# An antibody Fv against a Bacillales glutaredoxin

Our starting design is an antibody Fv of 233 residues, sitting across a helix and the neighbouring loops of a glutaredoxin from Bacillales. Every structure and outcome here comes from prediction, and none has been checked by experiment.

Target sequence: MAEVNVILWSREGCQACRQTKAYLKEKGYAYSNIDVEGKDFLRDVLELKYGIRHVPVIEIGRDGVYEAVLDGDPNRIEALLAGYRTEGKPAGV

Starting design: VH: EVQLVQSGAEVKKPGESLKISCKGSGYDFTDYFLGWVRQMPGKGLEWMGIILPALSGTRYSPSFQGQVTISADKSITTAYLQWSSLKASDTAMYYCARRLDSGDSTGFGLWGQGTLVTVSS VL: DIVMTQTPLSSPVTLGQPASISCRSSQSLQYGDGNNYLSWLQQRPGQPPRLLIYEATNRFSGVPDRFSGSGAGTDFTLKISRVEAEDVGVYYCMQSFQSPYTFGGGTKVEIK

A model of the two together, with the target as the first chain:
Amino acid sequence: MAEVNVILWSREGCQACRQTKAYLKEKGYAYSNIDVEGKDFLRDVLELKYGIRHVPVIEIGRDGVYEAVLDGDPNRIEALLAGYRTEGKPAGV
Amino acid sequence: EVQLVQSGAEVKKPGESLKISCKGSGYDFTDYFLGWVRQMPGKGLEWMGIILPALSGTRYSPSFQGQVTISADKSITTAYLQWSSLKASDTAMYYCARRLDSGDSTGFGLWGQGTLVTVSS
Amino acid sequence: DIVMTQTPLSSPVTLGQPASISCRSSQSLQYGDGNNYLSWLQQRPGQPPRLLIYEATNRFSGVPDRFSGSGAGTDFTLKISRVEAEDVGVYYCMQSFQSPYTFGGGTKVEIK
């Protein structure tokens, strides 16, 4: 069974990024970090995908299909994770 | 030296196709986003979309999605704006513009001279 | 879409006097990284737009120091400390915080 993935796009020196990492850790949500610091190409990818260059950006999905949270809203994070719960075990993976 | 040179003015009829060009020179064409901006006669500026030639990746304003095609040919450092079927309301000045750099700065620092497109029956 | 509201619509100014142009966005142009995704453009009569200010406050290369930008979040200002004849034209703010990028409606600066 494919597990739900949480991907965080972040950089060092970003207060909102630190707040997002703290939230994910407090909730016990495992995530992969993509560090965009000094990597303009990664910011270009964000702009093409989502129309923004700012971080943090949280992608949630599986099987290559992701949805993004662009404003760090915990309610949106929880809503997306809840949507995967009925088809598998998204939490803790 | 660093410049964007656009194709010449166009006079077309409704229903005709058109492809206008923007040639970049004096810089690494593939590394910078290039955007298209419309200015209708006597009106303000409207962002139509952007392309990153390195990835052939595009992003359109919703107002222009499906109305135009933005593309680029890296081998001749040229971007294009294309209509399959022109309307009279497409009469406008069209500018291409390049981003300052690929970093955090998203302003458009380099502008083409403009291409006037006139669509009339 | 982020709505950009410019005031005034027209700014007739006596030569050598200051001009001030306001731009307000419908949402913050600043998040996470502290950058304000706001540019100011000048369009002289019959010419393409020209970048004056990027990231709200940074003067672009070759732009005279009489042009300055200020503000953050949702409220931004372009100031011309002493208007010269060559400053006649239409000034636009532009947000690039998110797609689609949007412009203010423009402010026409003219000498009275």

Heavy and light chain residues carry the prefixes H: and L:, and target residues carry none. Numbering is sequential along each chain.

The heavy chain covers the helix. H:F33 lies against D44, E47 and L48, while H:R99 and H:D104 form salt bridges with E47 and R43, respectively. The light chain mostly meets the loops, where L:Y31, L:Y37 and L:F97 gather around the target's H54. Each step starts from the current lead, the best design so far.

## CDR-H2 and CDR-L3

We begin with H:G57A/L:F97R, which ranks far worse. The glycine only grazes L48, and the phenylalanine rests on H54. With both replaced, the model cannot place the antibody reliably, so we cannot tell which replacement does the damage.

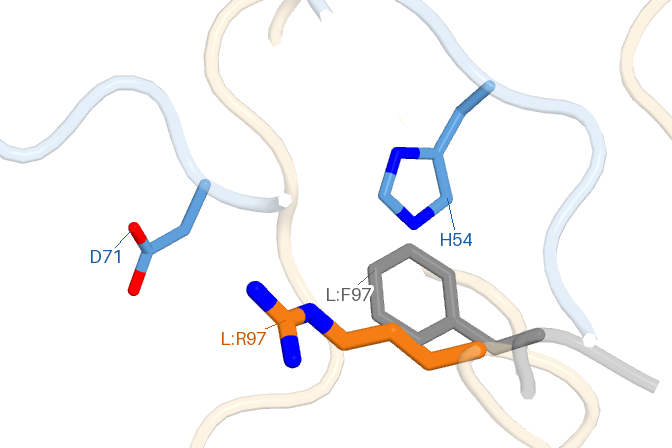
L:F97R near the target's H54 and D71, with the old side chain gray, the new one orange and target residues blue. In every panel, a dashed line is a polar contact in that particular model; the text counts only contacts that most of the models share.

L:F97N, on its own, is predicted to impair binding. Asparagine hydrogen bonds to H54 through both backbone and side chain, but the ring's packing is gone, and L:Y31 loses touch with P56. Here, polar contacts seem a poor substitute for an aromatic face.

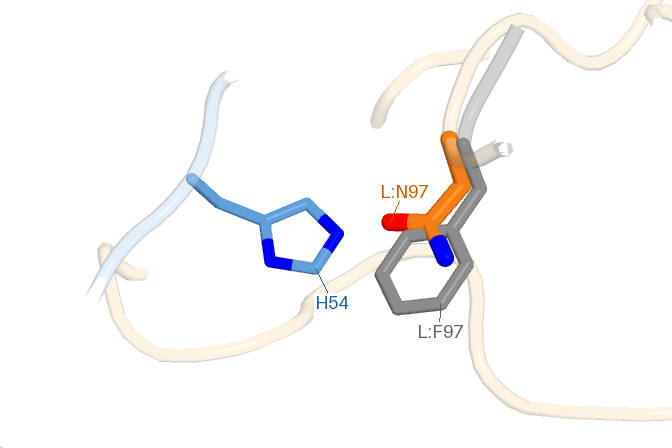
L:F97N beside the target's H54.

Next, H:L52Y/H:R99L comes out far behind in the prediction. In the current lead, H:L52 touches D44 and H:R99 pairs with E47; the variant has no dependable pose. Losing the charge or crowding the helix with tyrosine could each be responsible.

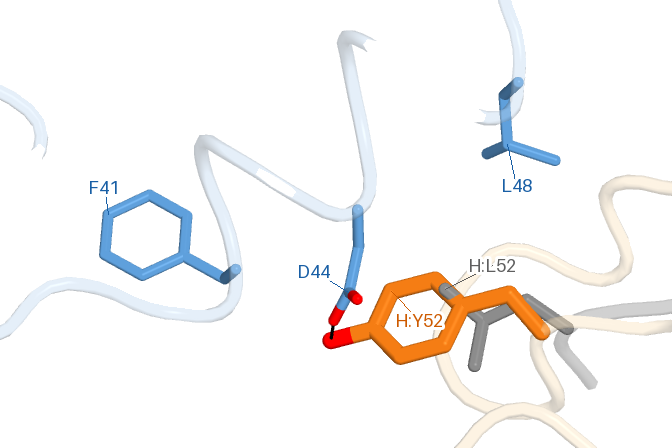
H:L52Y with the target's F41, D44 and L48.

With H:L55I/L:S99K, the antibody is much less likely to bind, by the model. H:L55 leans on F41 and L48, and L:S99 makes a backbone-to-backbone hydrogen bond with G51. Altered branching or a long lysine might disturb these fits, but the new placement is too uncertain to say.

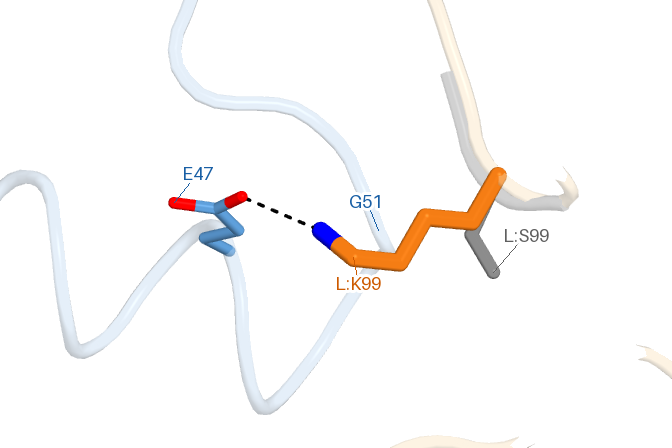
L:S99K with the target's E47 and G51.

H:R59S ranks far worse. Arginine reaches the end of the helix, hydrogen bonding to the backbone of L48 and K49 and touching Y50 and G51. Serine is presumably too short to do this, and no trustworthy pose emerges. The starting design remains the current lead.

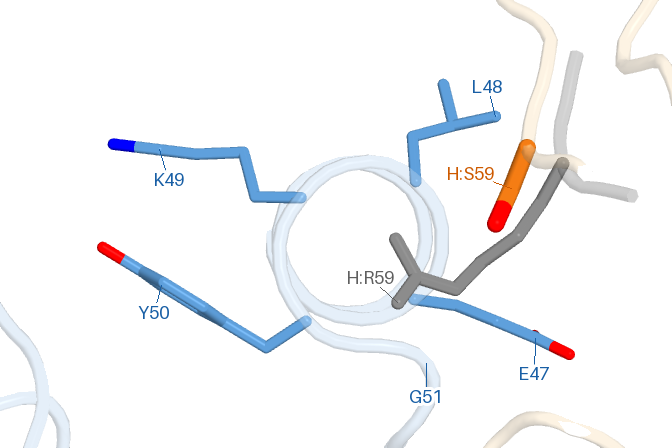
H:R59S with the target's E47 through G51.

## The rim of the interface

L:G34L is predicted to improve binding, and we carry it forward. Neither residue touches the target steadily at this stage. Elsewhere, H:D104 gains a salt bridge with R11 and packing against R43, while H:R59 lets go of Y50. The effect looks indirect: replacing a flexible glycine may restrain CDR-L1.

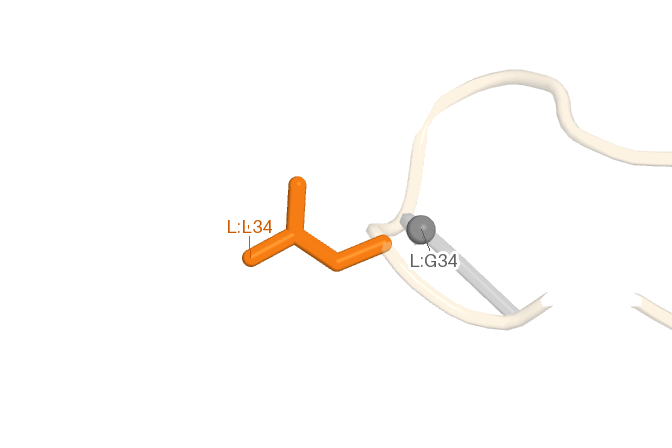
L:G34L, with no target residue near enough to draw.

H:D31S leaves the ranking about level, so it is not kept. Neither side chain has a lasting partner on the target. Two packing contacts disappear elsewhere, H:D104 with R43 and L:Y37 with H54, at no evident cost.

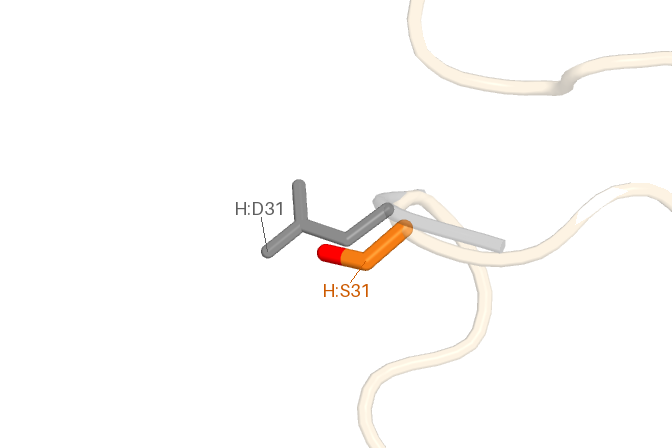
H:D31S, with no target residue near enough to draw.

H:G57R is expected to hurt. Arginine settles against L48, which glycine only brushes, but H:L55 loses its own contact with L48, and H:D104 stops packing against R43. The newcomer may displace a better hydrophobic partner.

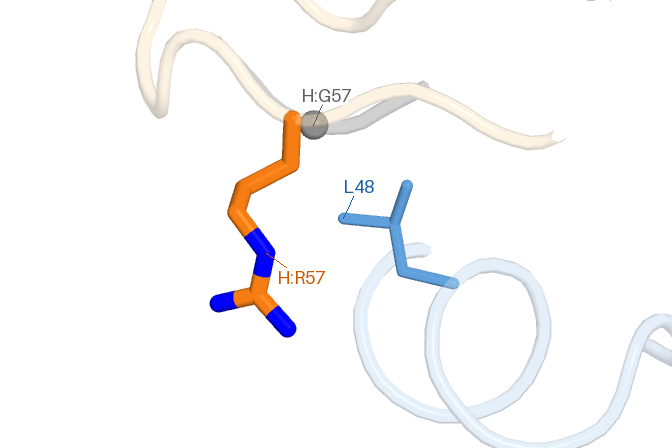
H:G57R beside the target's L48.

## The helix face and CDR-L1

H:F33W/H:S102K comes out ahead in the prediction, and both replacements join the current lead. Tryptophan keeps the packing on D44, E47 and L48 and adds a hydrogen bond to D44, which phenylalanine's ring cannot offer. Lysine skims D40, as serine does, and also R53.

Across the interface, L:D33 gains a salt bridge with R11 and a backbone hydrogen bond with V55. Among the losses, H:D104 gives up R11 and H:G103 its bond to D40. Tryptophan is the tempting explanation, but neither replacement is tested alone.

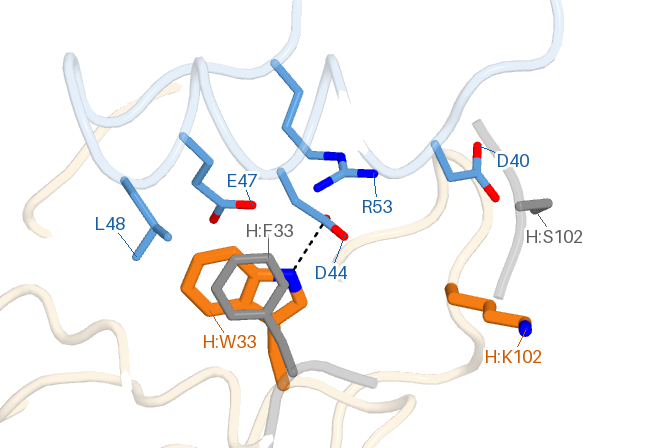
H:F33W/H:S102K with the target's D40, D44, E47, L48 and R53.

L:D33F ranks worse. By now this aspartate forms salt bridges with R11 and R43, touches C14 and hydrogen bonds to the V55 backbone. Phenylalanine holds none of these, and L:L34 loses the packing it has acquired on R53 and H54. Nearby aromatics pick up contacts, apparently too little to replace a negative charge between two arginines.

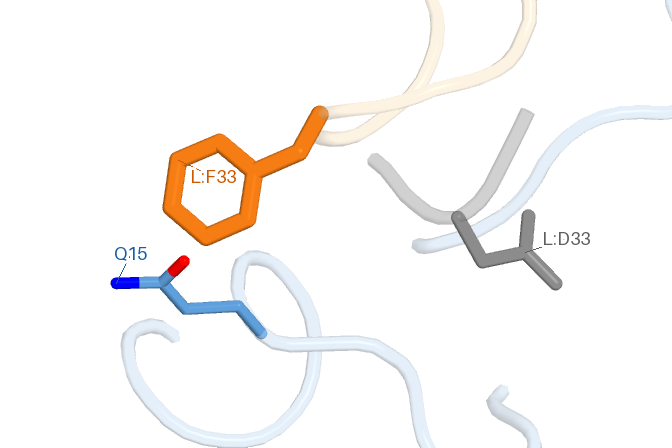
L:D33F near the target's Q15, with the old binder laid onto the new pose.

L:Y37V makes binding more likely, by the model, and enters the current lead. The tyrosine no longer has a steady target contact, and valine makes none either. H:R59 loses its hydrogen bond to K49, so the contacts do not explain this gain.

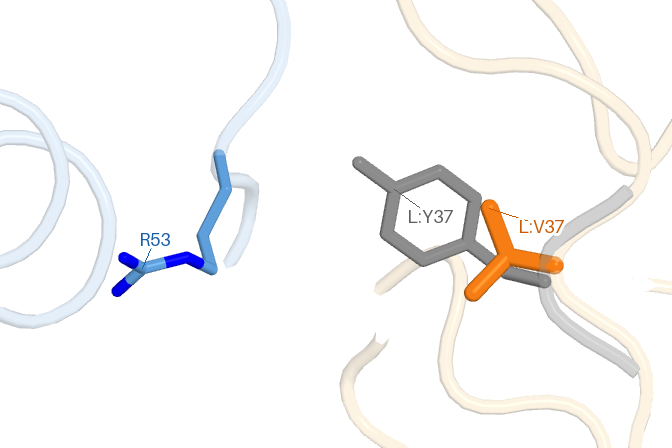
L:Y37V near the target's R53.

H:W33R ranks about the same, and tryptophan stays. Arginine gives up the ring's contacts, lies against the like-charged R53 and forms a salt bridge with E47, which H:R99 loses. Meanwhile H:L52 and H:L55 add packing on the helix, and H:D104 pairs with R53. These exchanges appear to balance.

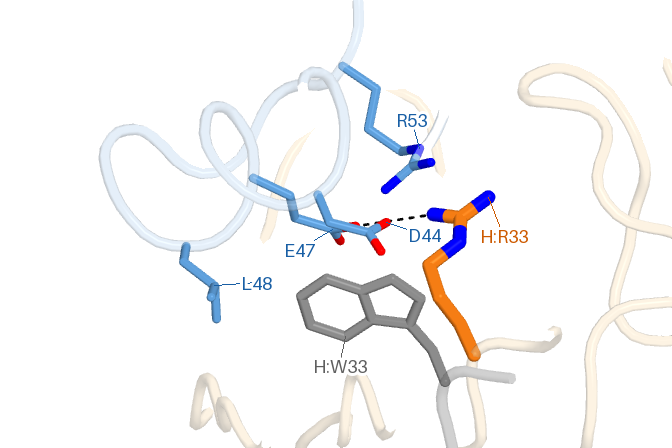
H:W33R with the target's D44, E47, L48 and R53.

For L:D33G, the prediction is a large loss in binding. Glycine keeps none of the aspartate's contacts, and L:Y31 also comes away from P56 and D71. Since both a bulky and a minimal residue fall behind here, the carboxylate probably matters, and glycine may also loosen the loop.

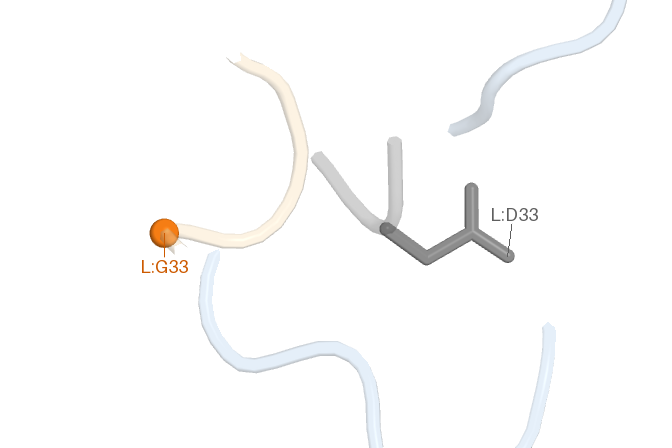
L:D33G, with the old binder laid onto the new pose and no target residue near enough to draw.

## The end of the helix

H:R59K makes little difference to the prediction, so we keep arginine. Lysine preserves the packing and backbone hydrogen bond at L48, though not the touch on G51, while H:D104 gains contacts with R43 and R53. Set beside serine's result, this suggests that a long, positive hydrogen bond donor is what counts.

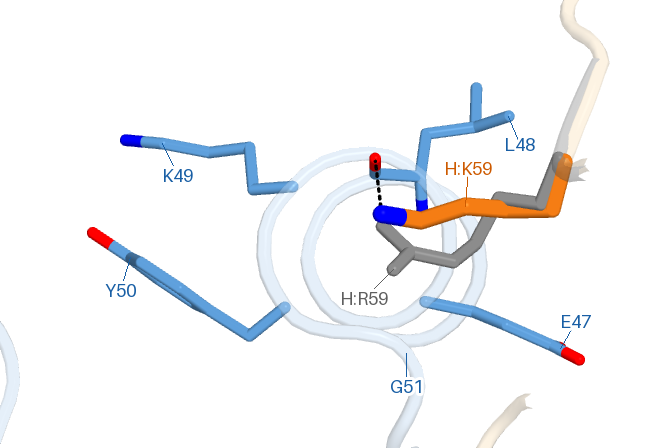
H:R59K with the target's E47 through G51.

L:S99N comes out roughly even and is not adopted. Asparagine retains serine's packing and backbone bond with G51 and adds a hydrogen bond to E47. That glutamate already has partners, so another may be worth little.

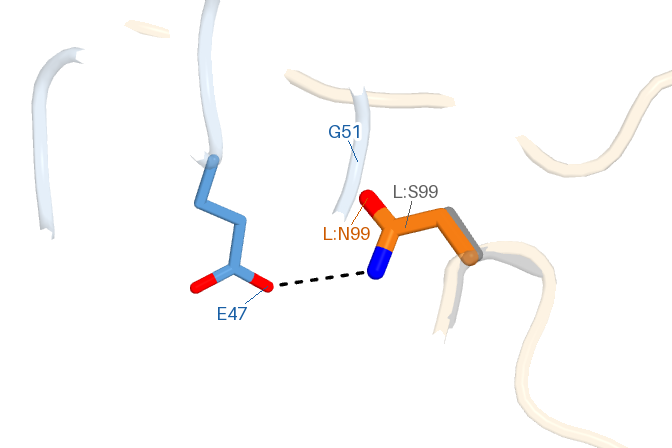
L:S99N with the target's E47 and G51.

## The whole interface

The best design carries H:F33W/H:S102K/L:G34L/L:Y37V. It ranks far better than the start, and its interface is predicted with confidence.

Final design: VH: EVQLVQSGAEVKKPGESLKISCKGSGYDFTDYWLGWVRQMPGKGLEWMGIILPALSGTRYSPSFQGQVTISADKSITTAYLQWSSLKASDTAMYYCARRLDKGDSTGFGLWGQGTLVTVSS VL: DIVMTQTPLSSPVTLGQPASISCRSSQSLQYGDLNNVLSWLQQRPGQPPRLLIYEATNRFSGVPDRFSGSGAGTDFTLKISRVEAEDVGVYYCMQSFQSPYTFGGGTKVEIK

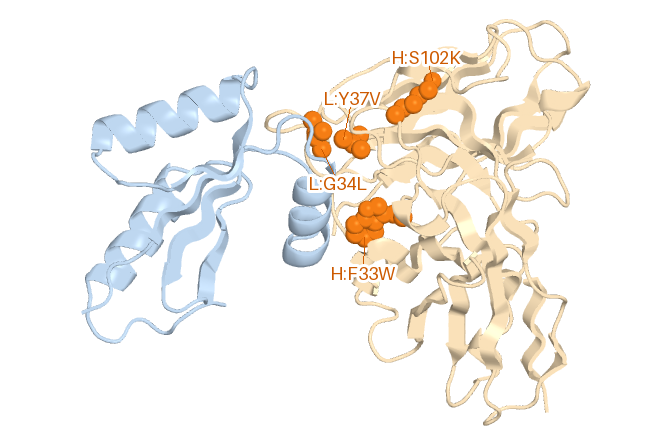
The final complex, with the target pale blue, the binder pale orange and the changed side chains as orange spheres.

So what does this target want? On the helix, the predictions favor H:W33 over D44, E47 and L48, with arginine a comparable alternative. They favor arginine or lysine at H:59, reaching the L48 backbone. Around these, the best design keeps H:L52 and H:L55 for packing, and H:R99 and H:D104 opposite E47 and R43.

On the loops, they favor aspartate at L:33 between R11 and R43, with the rings of L:Y31 and L:F97 against H54. Leucine is preferred to glycine at L:34, and valine to tyrosine at L:37, while a small polar residue at L:99 preserves the bond to G51.

They count against removing the charge at L:33, cutting H:59 down to serine, placing arginine at H:57, or trading the ring at L:97 for hydrogen bonds.